The target is ATP synthase subunit delta from Betaproteobacteria.

Target sequence: MAELTTVARPYGEAVFRAAVEAGSVAAFGDALFVLGATADDPQAAALLGNPKVTVTEKVAVLSAPAGALAMPVANLLTMLIESGKASLLPFIAEHFAKLQREHEGVVKATITSAMVLSDADKVGLVEALGRKYGKRVEAVVVVDAELIGGARVQIGDDVIHASVRDTLDQMKQALTA

Starting minibinder: MSEKEEEFYEALEYIGKNVRRMSKEEREEALRILERKFKELDNPSEIEKIAFRVAKRVLRRAQ

Computed backbone of the complex, before any changes:
Amino acid sequence: MAELTTVARPYGEAVFRAAVEAGSVAAFGDALFVLGATADDPQAAALLGNPKVTVTEKVAVLSAPAGALAMPVANLLTMLIESGKASLLPFIAEHFAKLQREHEGVVKATITSAMVLSDADKVGLVEALGRKYGKRVEAVVVVDAELIGGARVQIGDDVIHASVRDTLDQMKQALTA
Amino acid sequence: MSEKEEEFYEALEYIGKNVRRMSKEEREEALRILERKFKELDNPSEIEKIAFRVAKRVLRRAQ
Repeated sequence: MAELTTVARPYGEAVFRAAVEAGSVAAFGDALFVLGATADDPQAAALLGNPKVTVTEKVAVLSAPAGALAMPVANLLTMLIESGKASLLPFIAEHFAKLQREHEGVVKATITSAMVLSDADKVGLVEALGRKYGKRVEAVVVVDAELIGGARVQIGDDVIHASVRDTLDQMKQALTA
Repeated sequence: MSEKEEEFYEALEYIGKNVRRMSKEEREEALRILERKFKELDNPSEIEKIAFRVAKRVLRRAQ
């Protein structure tokens, strides 16, 4: 797992550079996301390991759910299949997605809360995080009933511990400023 | 390629291009459409079966 992430990084960086040069970062990201999911499919993996299946047929299997691929993505896919490294695709796609978020000025936040957050609380947290980091924040909320009060926010490499009450107080301060 | 196969591949392409930005409601509607288009295929190929399964998985797991 960690070894595959490390090996996948240069591929993700190379295809990301191609995506920037083509002005198609979002489209490359969408394609790679689907290719990664296809490479994890057990029946697709079995076909990839079958020596009687041609490289062209293997490309067709992996590319079918993604549709037409931009040439640098198709070239990467073919090269990975020819070298027996298609299992790297999920890790390449994840690294590409991280580079895309950085390129777009977006940071991902995971909000772990003991209780379900209202839509208003989630929006308030996202806005406060965006102001603090100077970036657009995309948040995923995870409810963990074993968390003793409050919330934990992981954003980039940072971890922030906050109570739900502290978040509401921050919002009240913003409204009165 | 049959008209039904064309429609199925069009659904796959739409999903692949948009799934990372679909709302939960959009993903649920896309899943219903995908299932209908797959059922309309006569004797789907192994590639089509894999594509269908992967597309369902990404629609269920996308944020």

All structures and effects here come from computational prediction rather than measurement, so real binding may differ.

R21H changes a binder loop arginine that forms a salt bridge with the target's Asp30. The prediction: no real change in binding. His21 hydrogen-bonds to the same aspartate, so one polar contact seems able to stand in for another. The starting design remains the parent sequence, which is replaced only when a variant improves on it.

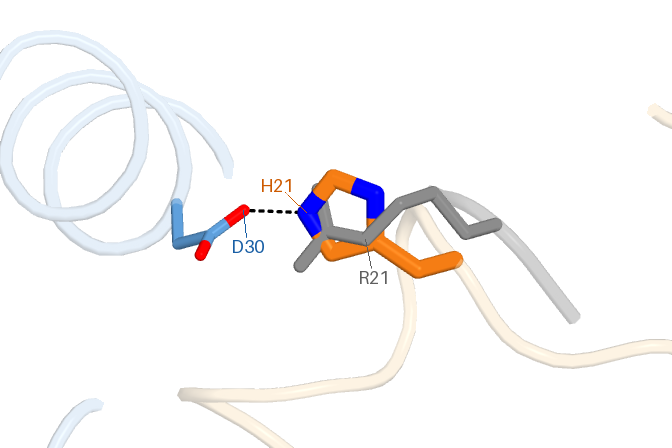
R21H beside the target's Asp30, with the old side chain in gray, the new one in orange and target residues in blue. Throughout, dashed lines are the polar contacts of just the one model drawn; the text counts only contacts that most of the models share.

I50K puts a lysine in the binder's third helix, where Ile50 rests against the target's Gln43, Ala44 and Val61. For this variant, the predicted strength of binding shrinks sharply. No reliable bound arrangement emerges, plausibly because a charge is costly to bury against this largely nonpolar patch.

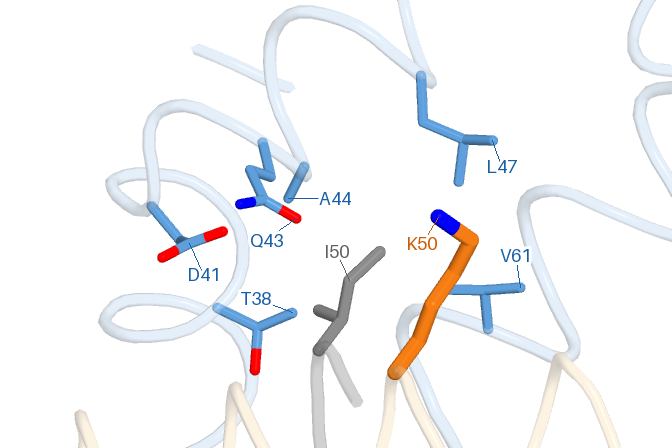
I50K among target residues including Gln43, Ala44 and Val61.

K17L replaces a lysine in the binder's first helix that only grazes the target's Asp30. The variant is expected to bind the target far worse. Leu17 also just brushes Asp30, while the binder's Arg57 loses its hydrogen bond to the backbone of target Ala37. Removing a positive charge near an aspartate may hurt, but the local contacts don't explain so large a drop.

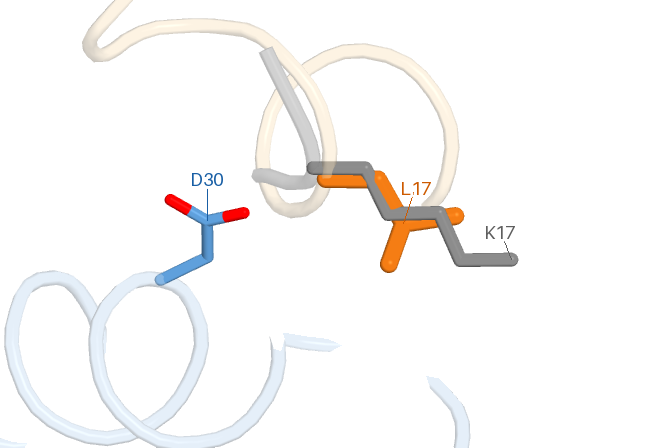
K17L near the target's Asp30.

K17R+V54I changes that same lysine along with the binder's Val54, which sits against target Ala37, Thr38, Asp41 and Pro65. Compared with the parent sequence, the computed binding outcome is a loss. Arg17 stays peripheral, Ile54 gives up Ala37, and the binder's Ile50 and Arg57 both shed contacts. The third helix may be seated less well, though neither mutation can be blamed alone.

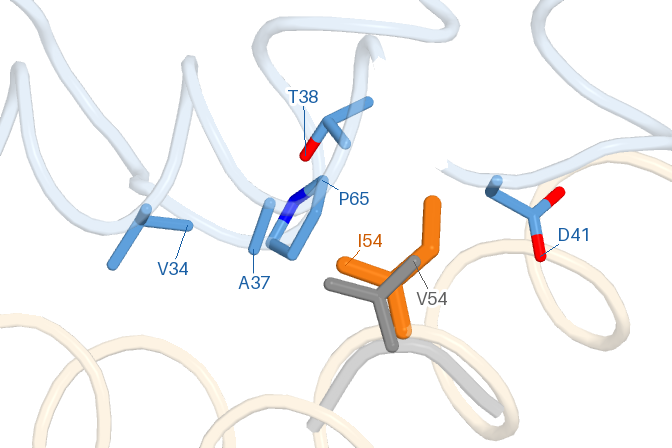
V54I with the target's Val34, Ala37, Thr38, Asp41 and Pro65.

R53L removes a third-helix arginine that makes a salt bridge to the target's Asp41 and a hydrogen bond to its Gln43. The modelled result: a worse binder. Leu53 hardly reaches Gln43 and can form neither polar interaction, which likely accounts for the decline.

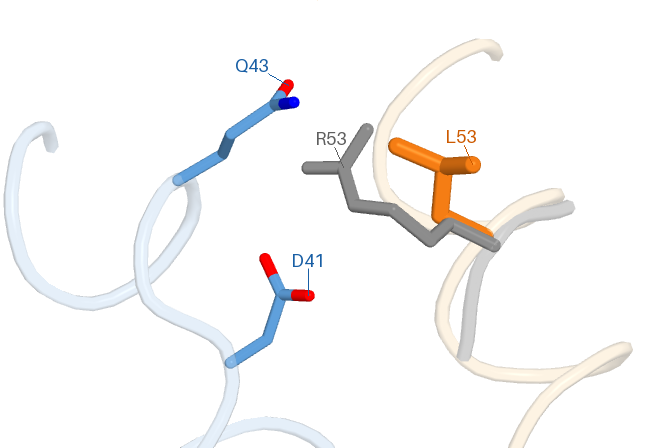
R53L beside the target's Asp41 and Gln43.

V54F puts an aromatic ring where the binder's valine meets target Ala37, Thr38, Asp41 and Pro65. The predicted strength of binding persists. Phe54 trades Ala37 and Pro65 for the target's Ala44, Val61 and Leu62. The binder's Ile47 and Ile50 lose packing, but its Arg57 gains a salt bridge to target Asp40, so gains and losses may cancel. The parent sequence keeps valine.

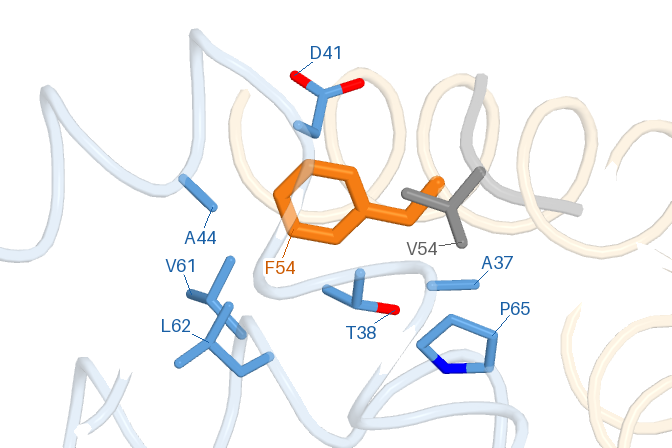
V54F among target residues including Thr38, Ala44, Val61 and Leu62.

V54I+V58Y enlarges both the binder's Val54, next to target Ala37 and Thr38, and its Val58, which leans on target Phe33. This variant is predicted to bind much worse. Tyr58 keeps Phe33 and adds the target's Val34, but Ile54 loses target Ala37 and Pro65. The binder's Ile50 loses packing in both variants containing Ile54, hinting at a shared disturbance, although the tyrosine's role is unresolved.

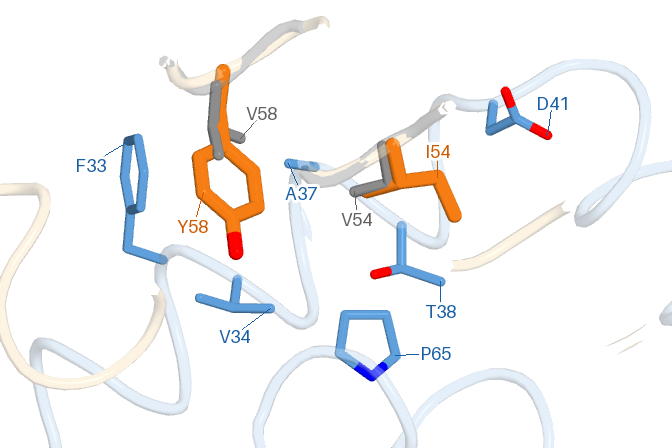
V54I+V58Y with target residues including Phe33, Val34, Ala37 and Thr38.

K17E reverses the charge of the binder lysine at the fringe of target Asp30. Relative to the parent sequence, the expected outcome is a loss of binding. Glu17 makes the same marginal contact. Repulsion is possible, but neutral leucine fares worse still, so charge cannot be the whole explanation.

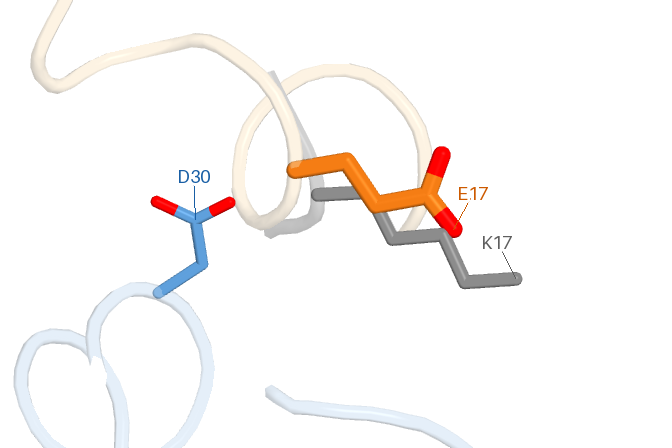
K17E near the target's Asp30.

A51P alters a third-helix alanine that touches the target's Pro65. The prediction: essentially unchanged binding. Pro51 reaches both target Ala64 and Pro65, while the binder's Val54 loses Pro65. Proline often strains a helix, but may be tolerated this close to its start. The mutation is not kept.

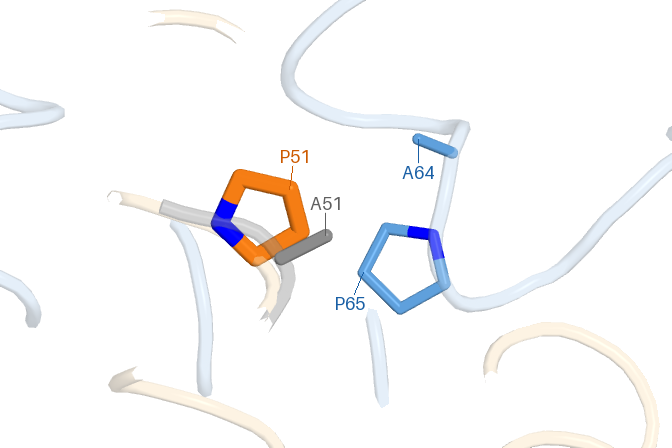
A51P against the target's Ala64 and Pro65.

E3K+E25K flips two charges in the binder's first and second helices, neither in steady contact with the target. The computed strength of binding holds about level. The lysines find no lasting partners either, which probably explains the indifference, and both glutamates stay in the parent sequence.

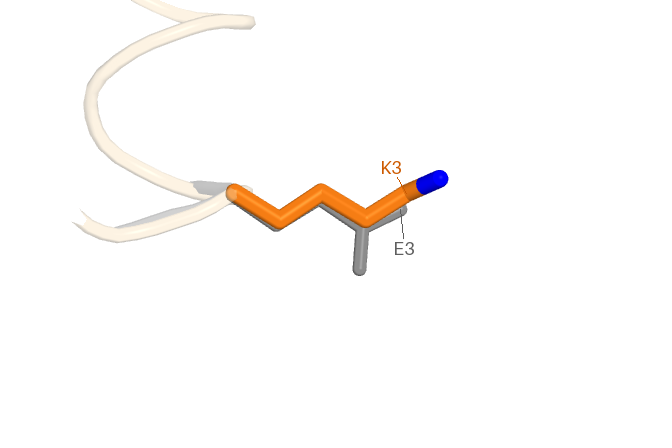
E3K, with no target residue close enough to draw.

V54M brings a long, flexible side chain to the valine's site among target Ala37, Thr38, Asp41 and Pro65. The variant is modelled to bind far worse. Met54 picks up target Ala44 but drops Ala37 and Pro65, and the binder's Ile50 and Ala51 lose packing. Since phenylalanine is tolerated, size alone is an unlikely cause. Methionine may disturb its neighbors without offering enough in return.

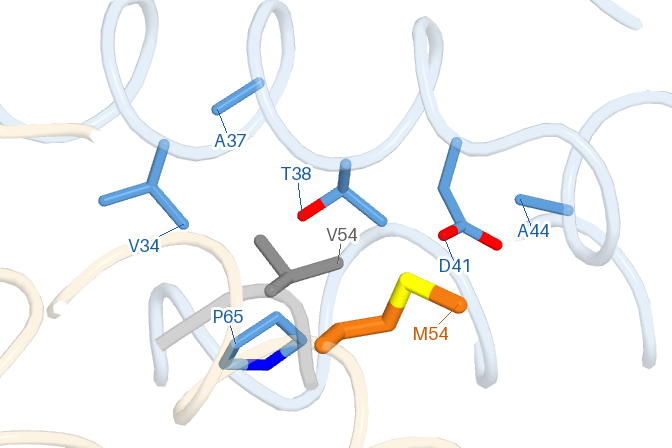
V54M among target residues including Ala37, Thr38, Ala44 and Pro65.

L12D swaps a first-helix leucine, in light contact with the target's Ala64 and Pro65, for aspartate. Against the parent sequence, the predicted binding outcome is a heavy loss. The binder can no longer be placed with confidence. A carboxylate would probably give up water here with no partner to compensate.

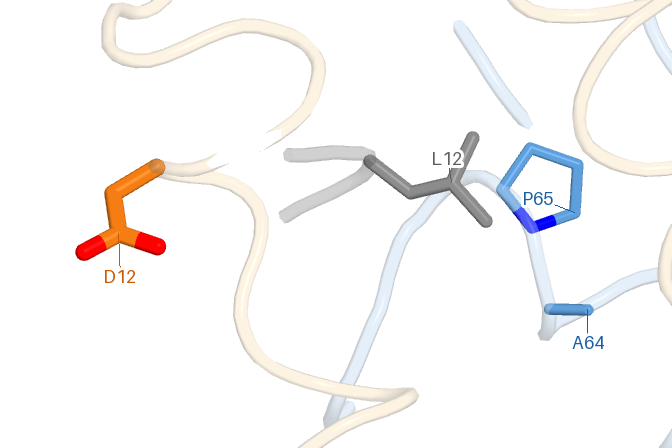
L12D overlaid on the parent's pose, near the target's Ala64 and Pro65.

R20H replaces a binder loop arginine that hydrogen-bonds to the target's Gln100 and Ala26 backbone, forms a salt bridge with its Asp30, and lies across its Gly29, Asp30 and Phe33. The computed result: a far worse binder. No dependable complex is predicted. Histidine, shorter and mostly neutral, presumably cannot span that network.

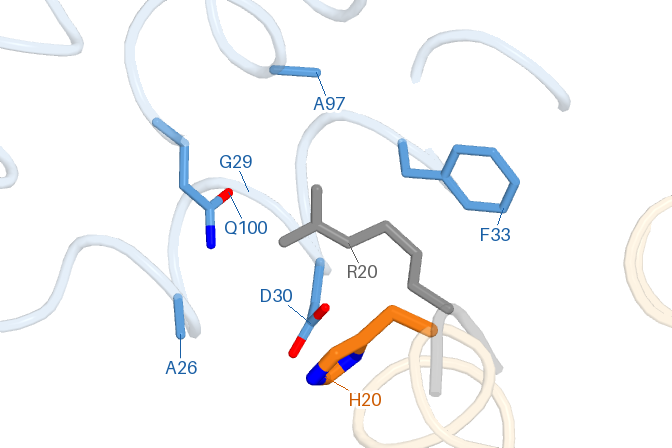
R20H overlaid on the parent's pose, with target residues including Ala26, Asp30, Phe33 and Gln100.

L12V shortens the binder leucine that skims target Ala64 and Pro65. For this variant, the predicted strength of binding grows. Val12 settles onto Pro65, and the binder's Arg57 and Val58 gain packing, though its Ala51 and Val54 lose some. Together with the aspartate result, this suggests the site suits a compact nonpolar group. L12V joins the parent sequence.

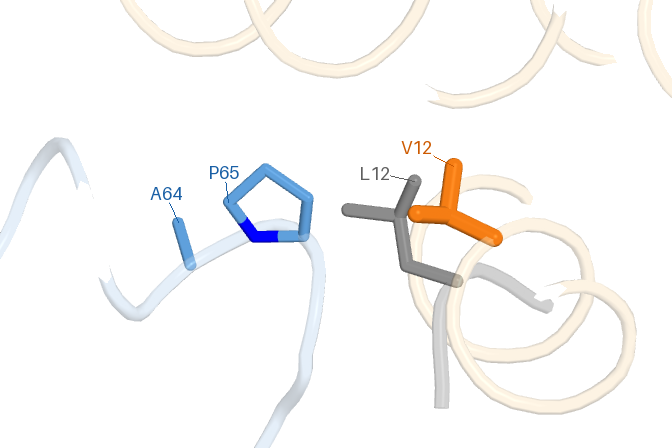
L12V beside the target's Ala64 and Pro65.

E25F+R53K changes the binder's Glu25, which has no steady target contact, and its Arg53, which engages target Asp41 and Gln43. The variant is expected to bind much worse. Phe25 finds no partner, and Lys53 keeps a hydrogen bond to Gln43 but loses the salt bridge. The binder's Arg57 also loses its hydrogen bond to target Ala37. Arginine's reach may matter, as R53L suggests, but an effect of Phe25 cannot be excluded.

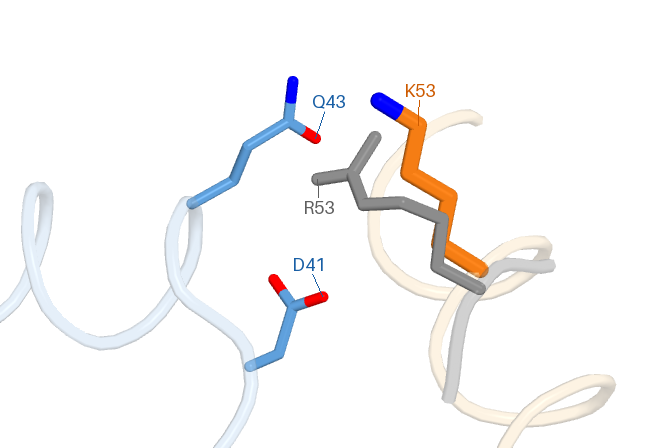
R53K beside the target's Asp41 and Gln43.

A55M lengthens a third-helix alanine that makes no consistent target contact. With the parent sequence as the reference, the modelled binding outcome is a gain. Met55 reaches the target's Val34 and Pro65, apparently covering nonpolar surface that alanine leaves open, and nearby contacts reshuffle. A55M is carried forward with L12V.

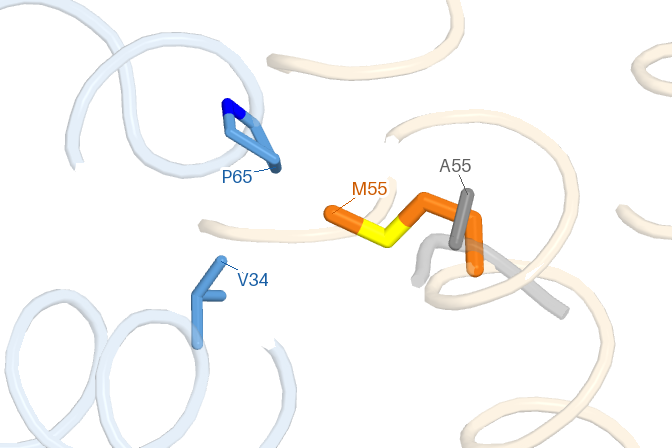
A55M with the target's Val34 and Pro65.

M55Q exchanges that methionine, lying against target Val34 and Pro65, for a polar residue of similar length. The prediction: a much weaker binder. Gln55 hydrogen-bonds to the Pro65 backbone but loses the packing, suggesting that hydrophobic contact matters more here than reach alone.

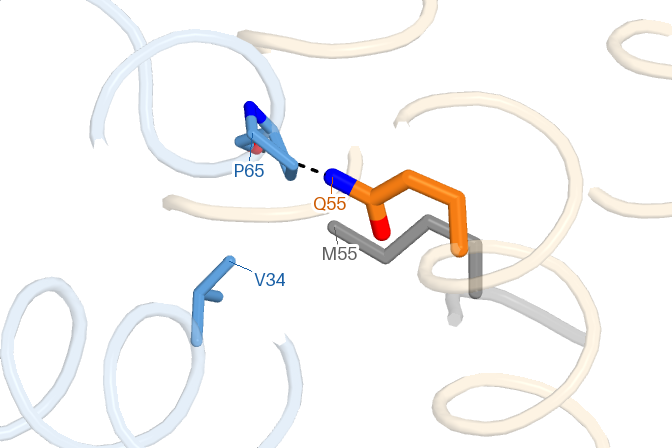
M55Q with the target's Val34 and Pro65.

V54L replaces the binder valine that now touches target Ala37, Thr38 and Asp41. The expected strength of binding falls steeply. Leu54 exchanges Ala37 for target Pro65, and the binder's Ile47, Ile50 and Ala51 lose or switch partners. As with methionine, the rearrangement seems to cost more than the new side chain supplies.

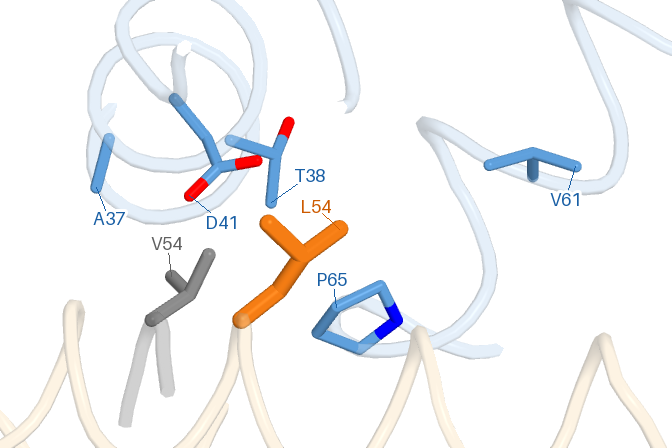
V54L with the target's Ala37, Thr38, Asp41, Val61 and Pro65.

G16A+A51H alters the binder's Gly16, which scarcely meets target Asp30 and Val34, and its Ala51, which rests on target Pro65. The variant is predicted to bind the target better. Ala16 presses against Val34, while His51 contacts the target's Val61 and Pro65 and hydrogen-bonds to the Val61 backbone. The binder's Met55 loses Pro65. Alanine may steady the first helix and histidine may anchor the third, but their contributions cannot be separated. Both are kept.

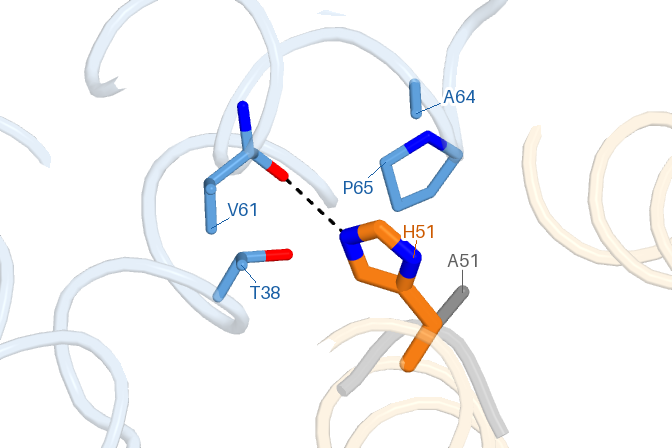
A51H with the target's Thr38, Val61, Ala64 and Pro65.

The best design overall is L12V+G16A+A51H+A55M, which has a confidently modelled interface and is predicted to bind far better than the start.

Final sequence: MSEKEEEFYEAVEYIAKNVRRMSKEEREEALRILERKFKELDNPSEIEKIHFRVMKRVLRRAQ

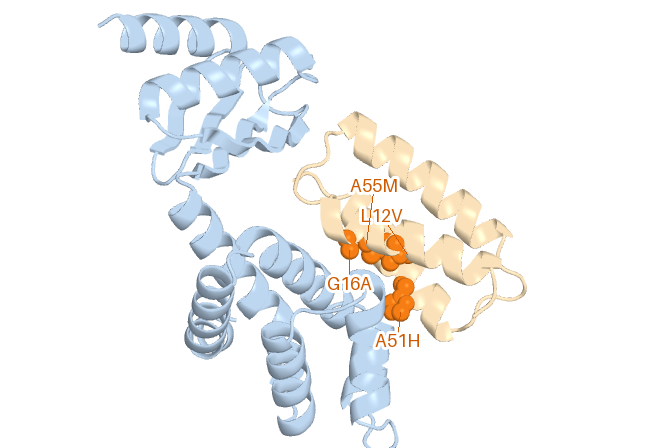
The final complex, with the target in pale blue, the binder in pale orange and the side chains changed from the start as orange spheres.

Against this target, the predictions favor arginines at the acidic sites and well-fitted nonpolar groups between them. The binder's Arg20 ties together target Ala26, Asp30, Phe33 and Gln100, while its Arg53 and Arg57 pair with target Asp41. Binder position 21 is more forgiving and accepts histidine.

For packing, the favored binder has a compact Val12 on target Pro65, a hydrophobic Ile50 by target Ala44, a small Val54 against target Ala37 and Thr38, and a long, nonpolar Met55 reaching target Val34. The binder's Ala16 and His51 are favored as a pair. Its Val19 and Val58 cover target Phe33 and its Ile47 meets target Val61, though none of these three is tested alone.

The predictions argue against a charge at binder positions 12 or 50, a polar replacement for Met55, shorter substitutes for Arg20 or Arg53, and replacing Lys17, however peripheral it looks. At position 54 they favor keeping valine: phenylalanine only breaks even, and leucine and methionine are expected to weaken binding greatly.